Student: The target is the Leptospira UPF0102 protein EHR08_14525.

Target sequence: MRKKTDLGRSGEDLAAEFLDSLGHTILFRNFRKSFGELDIISLENDSLHCSEVKTWDMRSGFHPLECFHETKRKRMRKVYYYLLKEVPAFCHLTPSFNLIHITEKKEVRFYSSIF

Starting minibinder: SSPKERALARFVRILRDADATEEEVERLRRFYENVKGQSLETLERLLDAIVAAILYRVRERRAQ

Predicted starting complex, target first:
Amino acid sequence: MRKKTDLGRSGEDLAAEFLDSLGHTILFRNFRKSFGELDIISLENDSLHCSEVKTWDMRSGFHPLECFHETKRKRMRKVYYYLLKEVPAFCHLTPSFNLIHITEKKEVRFYSSIF
Amino acid sequence: SSPKERALARFVRILRDADATEEEVERLRRFYENVKGQSLETLERLLDAIVAAILYRVRERRAQ
């Protein structure tokens, strides 16, 4: 195997630490269902943040909207609505669907409310 | 005790009645310390949300 490993920290760990530094409380990580998944679900004030974490090389010309084509948005929304049904306490929170991009230099770029 | 401390105590009781772990209860207590400056109404709504998330995990753990 020729994958490089980050000693002690994955891209999702860096994203969670970043969100924590902004005052988020992480509620779930890797929340998976047959119909979709959310990488990190967090609470910040009255907002429920549904975040996708991507670890891309910036040299590839990455654009945030390319991560959220119609099928991806539908799958993320399905998980969010599932959560509202299973956790009615969330119904009073404002949803925010986010991209968290972890660069090769381990910099965190946060794009909130992208749809 | 204050209304905010009574609200916390109520949610701690809910977690313990559901057999949440002491670590999960401590997570709620730490969260309370971070948000206790909010109005009582906002605090109760946020406590309800984190407690509901913890209870969801308890249910998932038991279904396995």
């Amino acid at each position: 195997m020729r994958k490089k490993t980050d000693l002690g920290r994955s891209g999702e760990d860096l994203a969670a630490e970043f969100l924590d530094s902004l005052g988020h409380t992480i509620l779930f990580r890797n929340f998976r269902k047959s119909f979709g998944e959310l990488d990190i679900i967090s609470l910040e004030n009255d907002s429920l943040h549904c975040s996708e974490v991507k670890t891309w090389d910036m040299r590839s010309g990455f654009h945030p909207l390319e991560c959220f084509h119609e099928t991806k948005r539908k799958r993320m929304r399905k998980v969010y609505y599932y959560l509202l049904k299973e956790v009615p306490a969330f119904c009073h929170l404002t949803p925010s669907f986010n991209l968290i991009h972890i660069t090769e230099k381990k910099e965190v770029r946060f794009y909130s409310s992208i749809f | 005790s204050s209304p905010k401390e009574r609200a916390l105590a109520r949610f701690v009781r809910i977690l313990r009645d559901a057999d949440a772990t002491e670590e999960e209860v401590e997570r709620l207590r730490r969260f309370y310390e971070n948000v206790k400056g909010q109005s009582l109404e906002t605090l109760e709504r946020l406590l309800d949300a984190i407690v509901a998330a913890i209870l969801y995990r308890v249910r998932e753990r038991r279904a396995q």

All structures and outcomes here are computed predictions, with no experimental check.

Would the binder mutations R27→E, L46→K and D48→I be worth keeping together?

Tutor: No, predicted binding declines sharply. In the parent sequence, R27 hydrogen-bonds to the backbone of target I26, L46 rests on target L43, and D48 grazes target A89. The variant cannot be placed reliably, and no single mutation can be blamed.

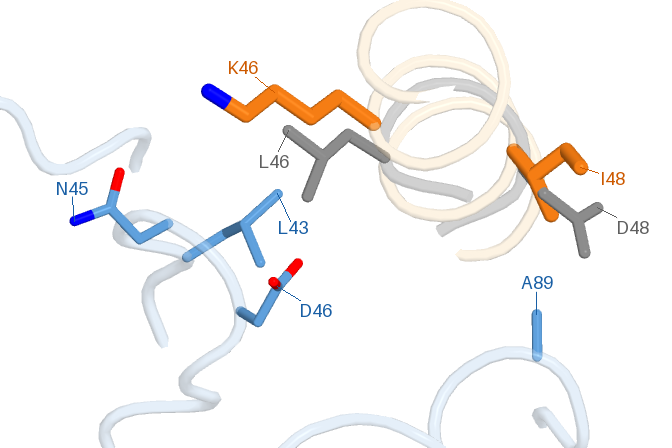
L46→K and D48→I near target L43, N45, D46 and A89, with old side chains gray, new ones orange and target residues blue. These views use one predicted model apiece and draw its polar contacts as dashes; a bond that most other predictions lack is treated as absent in the text.

Student: Would E60→W compromise the binder's hold?

Tutor: Yes, it is predicted to do so severely. Both side chains only brush target K33, so the contacts explain little. Losing a negative charge near that lysine may matter.

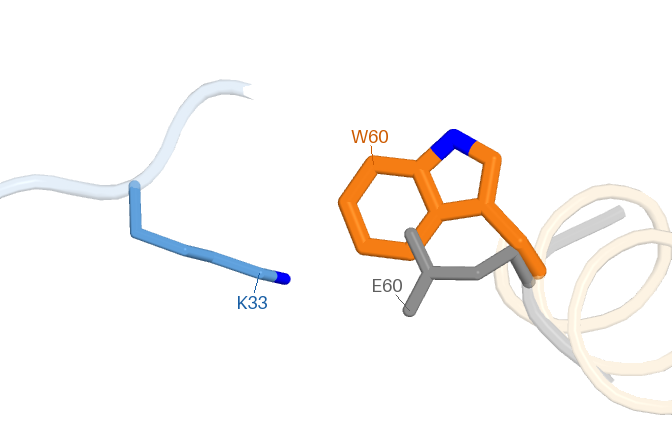
E60→W beside target K33.

Student: Up, down or flat: binding after A53→S?

Tutor: Far down, in the prediction. A53 sits against target L27, F28 and F90, and with serine no dependable binding mode emerges. A hydroxyl is probably costly to bury among those nonpolar side chains.

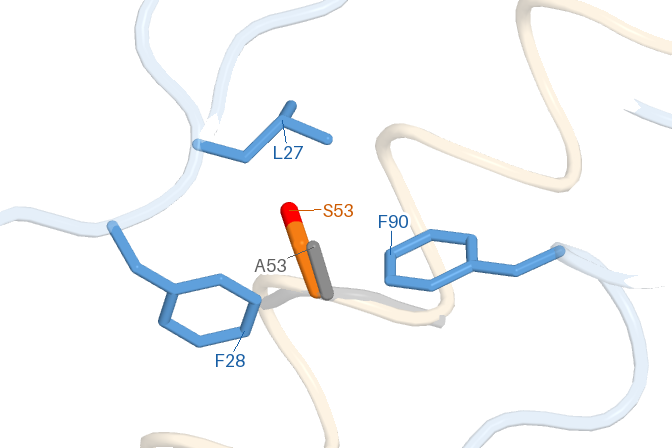
A53→S with target L27, F28 and F90.

Student: Is R45→M worth adopting?

Tutor: No, modelled binding falls steeply. R45 forms a salt bridge with target D46 and leans on target H92. Methionine cannot pair charges, which may be why the binder's placement becomes uncertain.

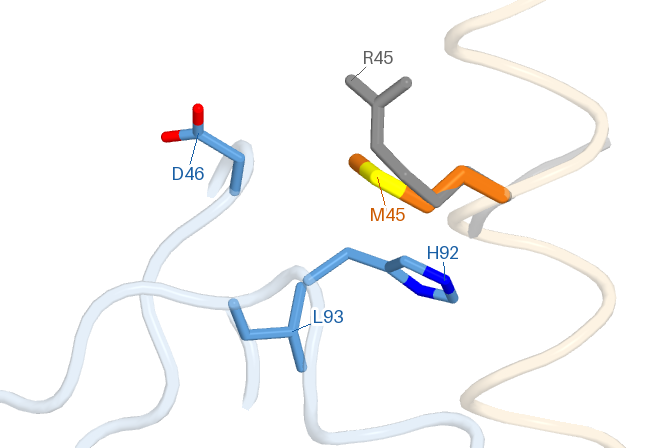
R45→M near target D46, H92 and L93.

Student: Would R27→S, R45→K and L46→V loosen the hold?

Tutor: Yes, the expected hold is far weaker, and the binder sits differently. Position 27 leaves target I26 to skim E86, V87 and P88. Position 45 trades target D46 and H92 for a faint touch on T25, and position 46 moves from target L43 to L27. The trial cannot separate their effects.

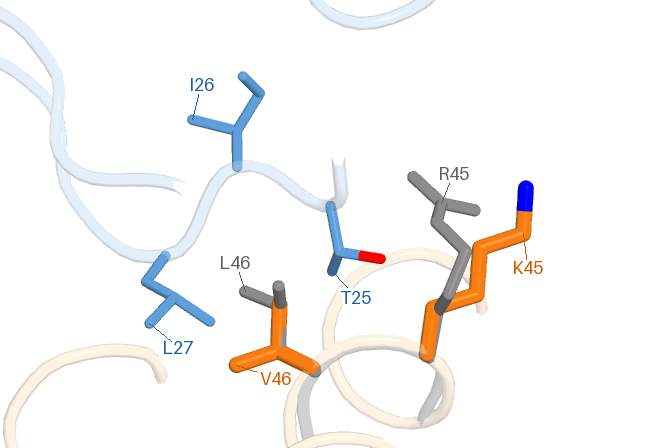
L46→V and R45→K near target T25, I26 and L27, with the old binder laid onto the new pose.

Student: Which way does binding go with L46→F, Y56→F and R57→K?

Tutor: Steeply down, as computed, with no trustworthy placement. Y56 lies against target F28, F31, Y82, E86 and V87 and hydrogen-bonds to K33 and Y82. R57 touches target F28 and bonds to the backbone of L27. Losing the hydroxyl or guanidinium could break those bonds, though the larger residue beside target L43 may also contribute.

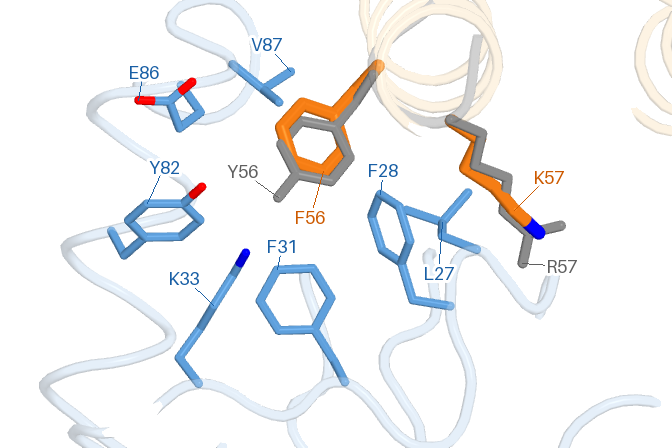
Y56→F and R57→K with target L27, F28, F31, K33 and Y82.

Student: Would D48→V be worth keeping?

Tutor: No, predicted binding drops greatly. Either residue scarcely reaches target A89, and binder L46 gains contact with target N45, so the contacts do not explain the loss.

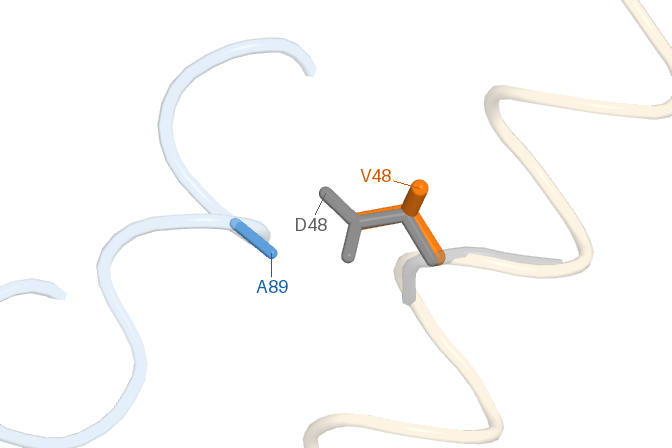
D48→V beside target A89.

Student: Do L46→A, I50→F and A53→L compromise the hold?

Tutor: Yes, badly, according to the prediction, which finds no convincing arrangement. Alanine shortens the side chain that meets target L43. Meanwhile, bulk is added where I50 grazes target T25 and L27 and where A53 meets target L27, F28 and F90. Crowding is plausible, but no mutation is isolated.

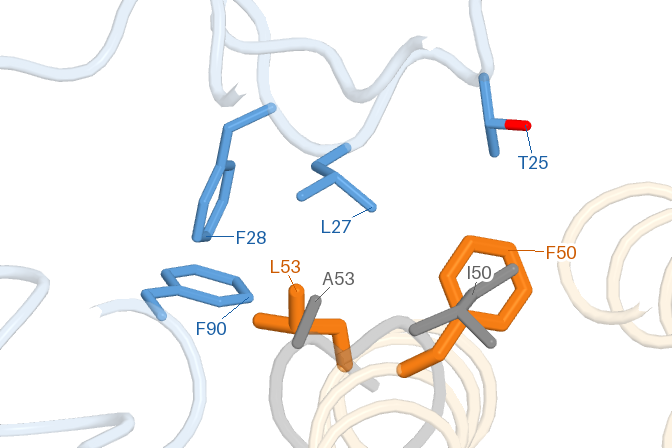
A53→L and I50→F with target T25, L27, F28 and F90.

Student: Up, down or flat after N34→R?

Tutor: Predicted binding goes up, and this becomes the parent sequence. N34, on the second helix, has no lasting target contact. Arginine forms a salt bridge with target D20, lies against G23, and hydrogen-bonds to T25 and the backbone of H24. Its length and charge seem to suit this polar patch.

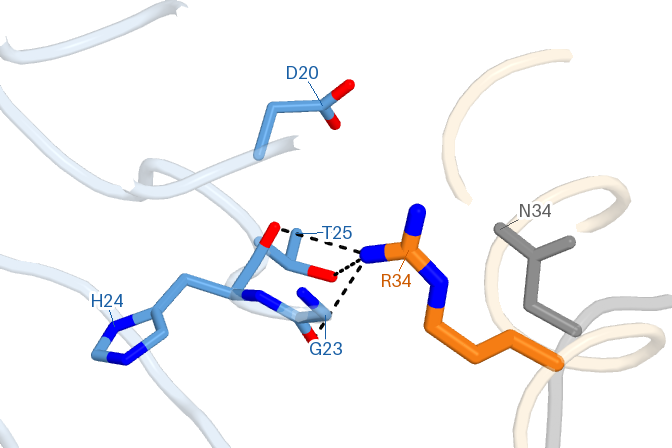
N34→R with target D20, G23, H24 and T25.

Student: Is R59→N worth adding?

Tutor: Not especially; computed binding barely changes, so R59 stays. Its hydrogen bond to the backbone of target E86 disappears with asparagine. Binder R27 and I50 gain contacts with target L27, which may compensate.

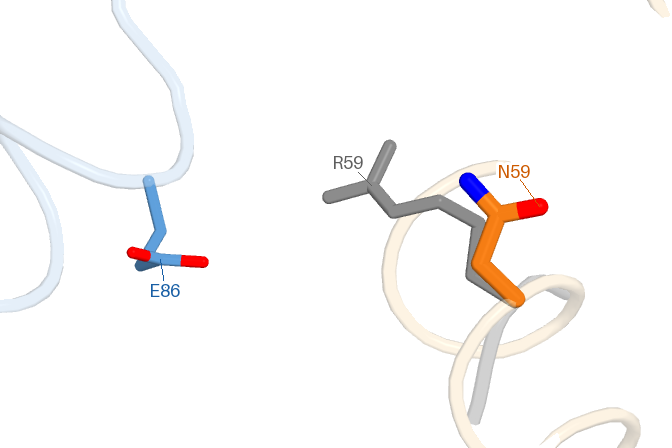
R59→N beside target E86.

Student: Would A53→E weaken the hold?

Tutor: Yes, a large loss is predicted, with no reliable fit. Glutamate brings bulk and charge to the spot where alanine meets target L27, F28 and F90. Together with serine, it suggests this position needs something small and nonpolar.

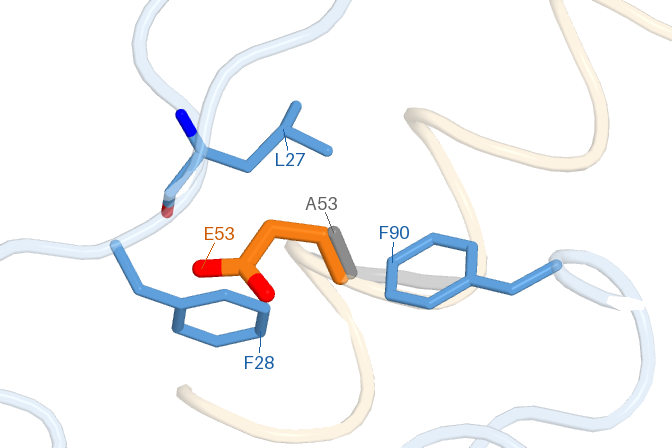
A53→E near target L27, F28 and F90, with the variant laid onto the earlier design's pose.

Student: Where does binding go after R34→E?

Tutor: Far down, as modelled. Arginine's network with target D20, G23, H24 and T25 shrinks to a glancing touch on T25. Glutamate cannot pair with D20 and may be repelled by it.

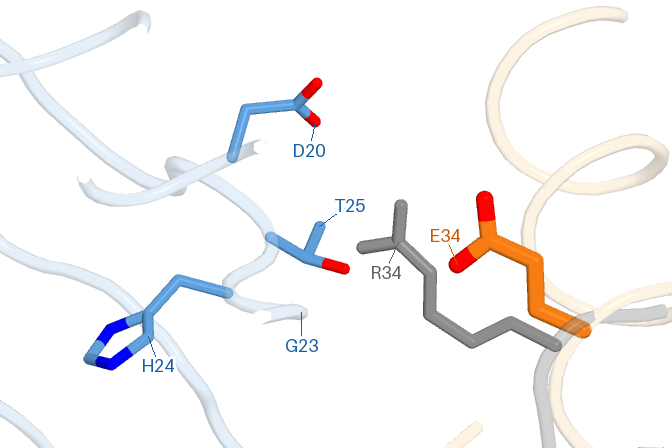
R34→E with target D20, G23, H24 and T25.

Student: Would E33→G be worth keeping?

Tutor: Not especially; expected binding is about the same, and the parent sequence stands. Neither residue makes a persistent target contact, which fits that indifference.

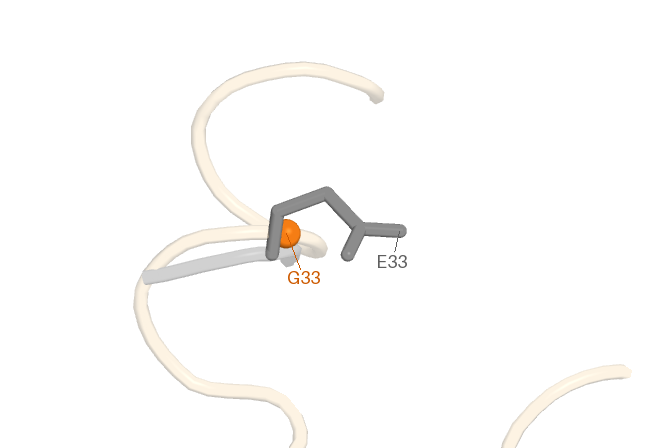
E33→G, with no target residue close enough to draw.

Student: Is L46→E likely to compromise the hold?

Tutor: Yes, the predicted hold weakens. Leucine's packing against target L43 gives way to a hydrogen bond with the backbone of target D46. That brings two negative charges close together, probably outweighing the new bond.

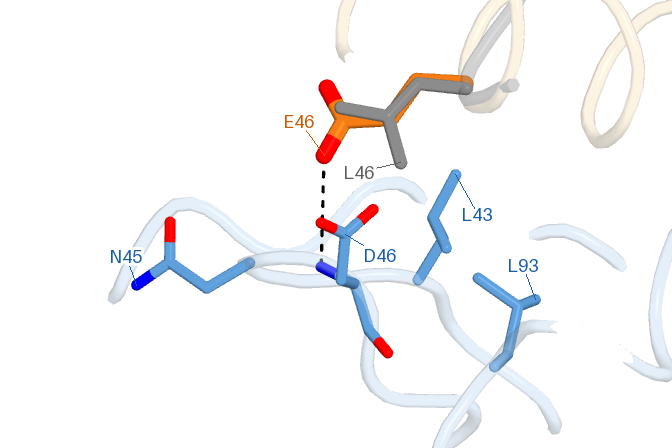
L46→E among target L43, N45, D46 and L93.

Student: Up, down or flat with A52→G?

Tutor: Up, by prediction, so G52 joins R34 in the parent sequence. Alanine brushes target V87 and A89, and glycine only V87. Binder D48 now rests on target A89 and R59 forms a salt bridge with target E86, while A53 loses target F90 and Y56 loses target V87. Removing the methyl may let the third helix settle differently.

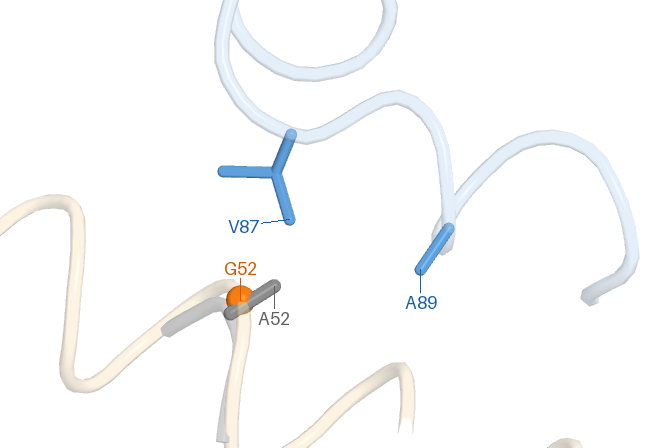
A52→G beside target V87 and A89.

Student: Would adopting A49→M pay off?

Tutor: No, computed binding declines sharply. Alanine sits on target F90, while methionine also reaches L43, A89 and L93. However, binder F31 and L46 both lose target L43, and R45 loses target H92. The longer side chain appears to displace its neighbours.

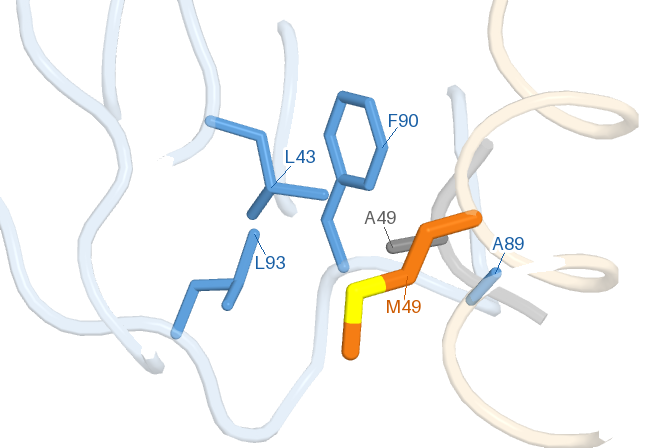
A49→M with target L43, A89, F90 and L93.

Student: Would S2→T, R27→I and I50→V compromise the hold?

Tutor: Unlikely; the hold is predicted to tighten, and all three are carried forward. Position 2 has no stable target contact either way. I27 gives up arginine's bond to target I26 and only skims T25 and I26, while V50 settles against target L27, which isoleucine merely grazes.

Elsewhere, binder R30 gains a salt bridge with target D20, and R34 bonds to that residue's backbone. R45 loses its salt bridge with target D46, and L46 leaves target L43. No single mutation can take the credit.

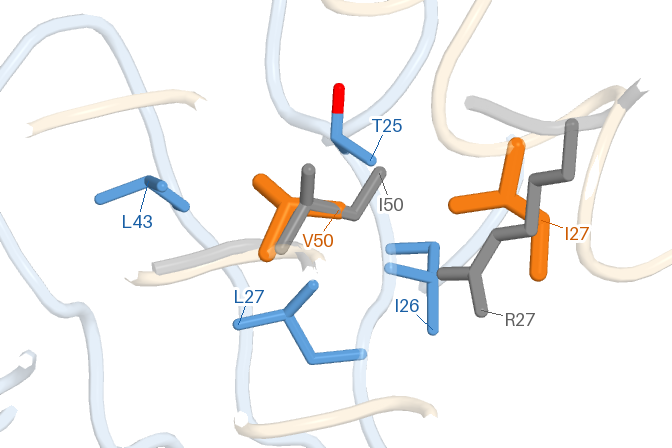
R27→I and I50→V with target T25, I26, L27 and L43.

Student: Which design ranks highest overall?

Tutor: The one carrying S2→T, R27→I, N34→R, I50→V and A52→G. Its predicted binding is far better than the starting design's, and its interface is modelled with confidence.

Final sequence: STPKERALARFVRILRDADATEEEVEILRRFYERVKGQSLETLERLLDAVVGAILYRVRERRAQ

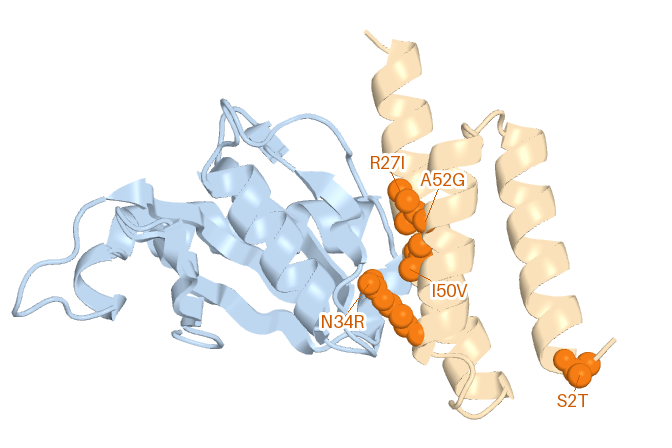
The whole final complex, with the target pale blue, the binder pale orange and side chains that differ from the start as orange spheres.

Student: What does this target want from a binder?

Tutor: The predictions favor small residues where the third helix meets the target's nonpolar patch of L27, F28, A89 and F90. Binder A49, V50 and A53 lie against it, with G52 alongside. Larger residues flank them: Y56 offers a ring and a hydroxyl to the area around target F28, K33 and Y82, and R57 bonds to the backbone of target L27, although those two are only mutated as part of a group.

On the second helix, binder F31 covers target T25 and L43, and the predictions favor positive charge facing target D20, most clearly from R34, with R30 nearby. They also favor keeping binder R45 by target H92, L46 by target N45 and D46, D48 by target A89, and E60 paired with target K33.

They argue against a long side chain at binder position 49, polarity at 53, negative charge at 34 or 46, and hydrophobic replacements for the charges at 45, 48 and 60.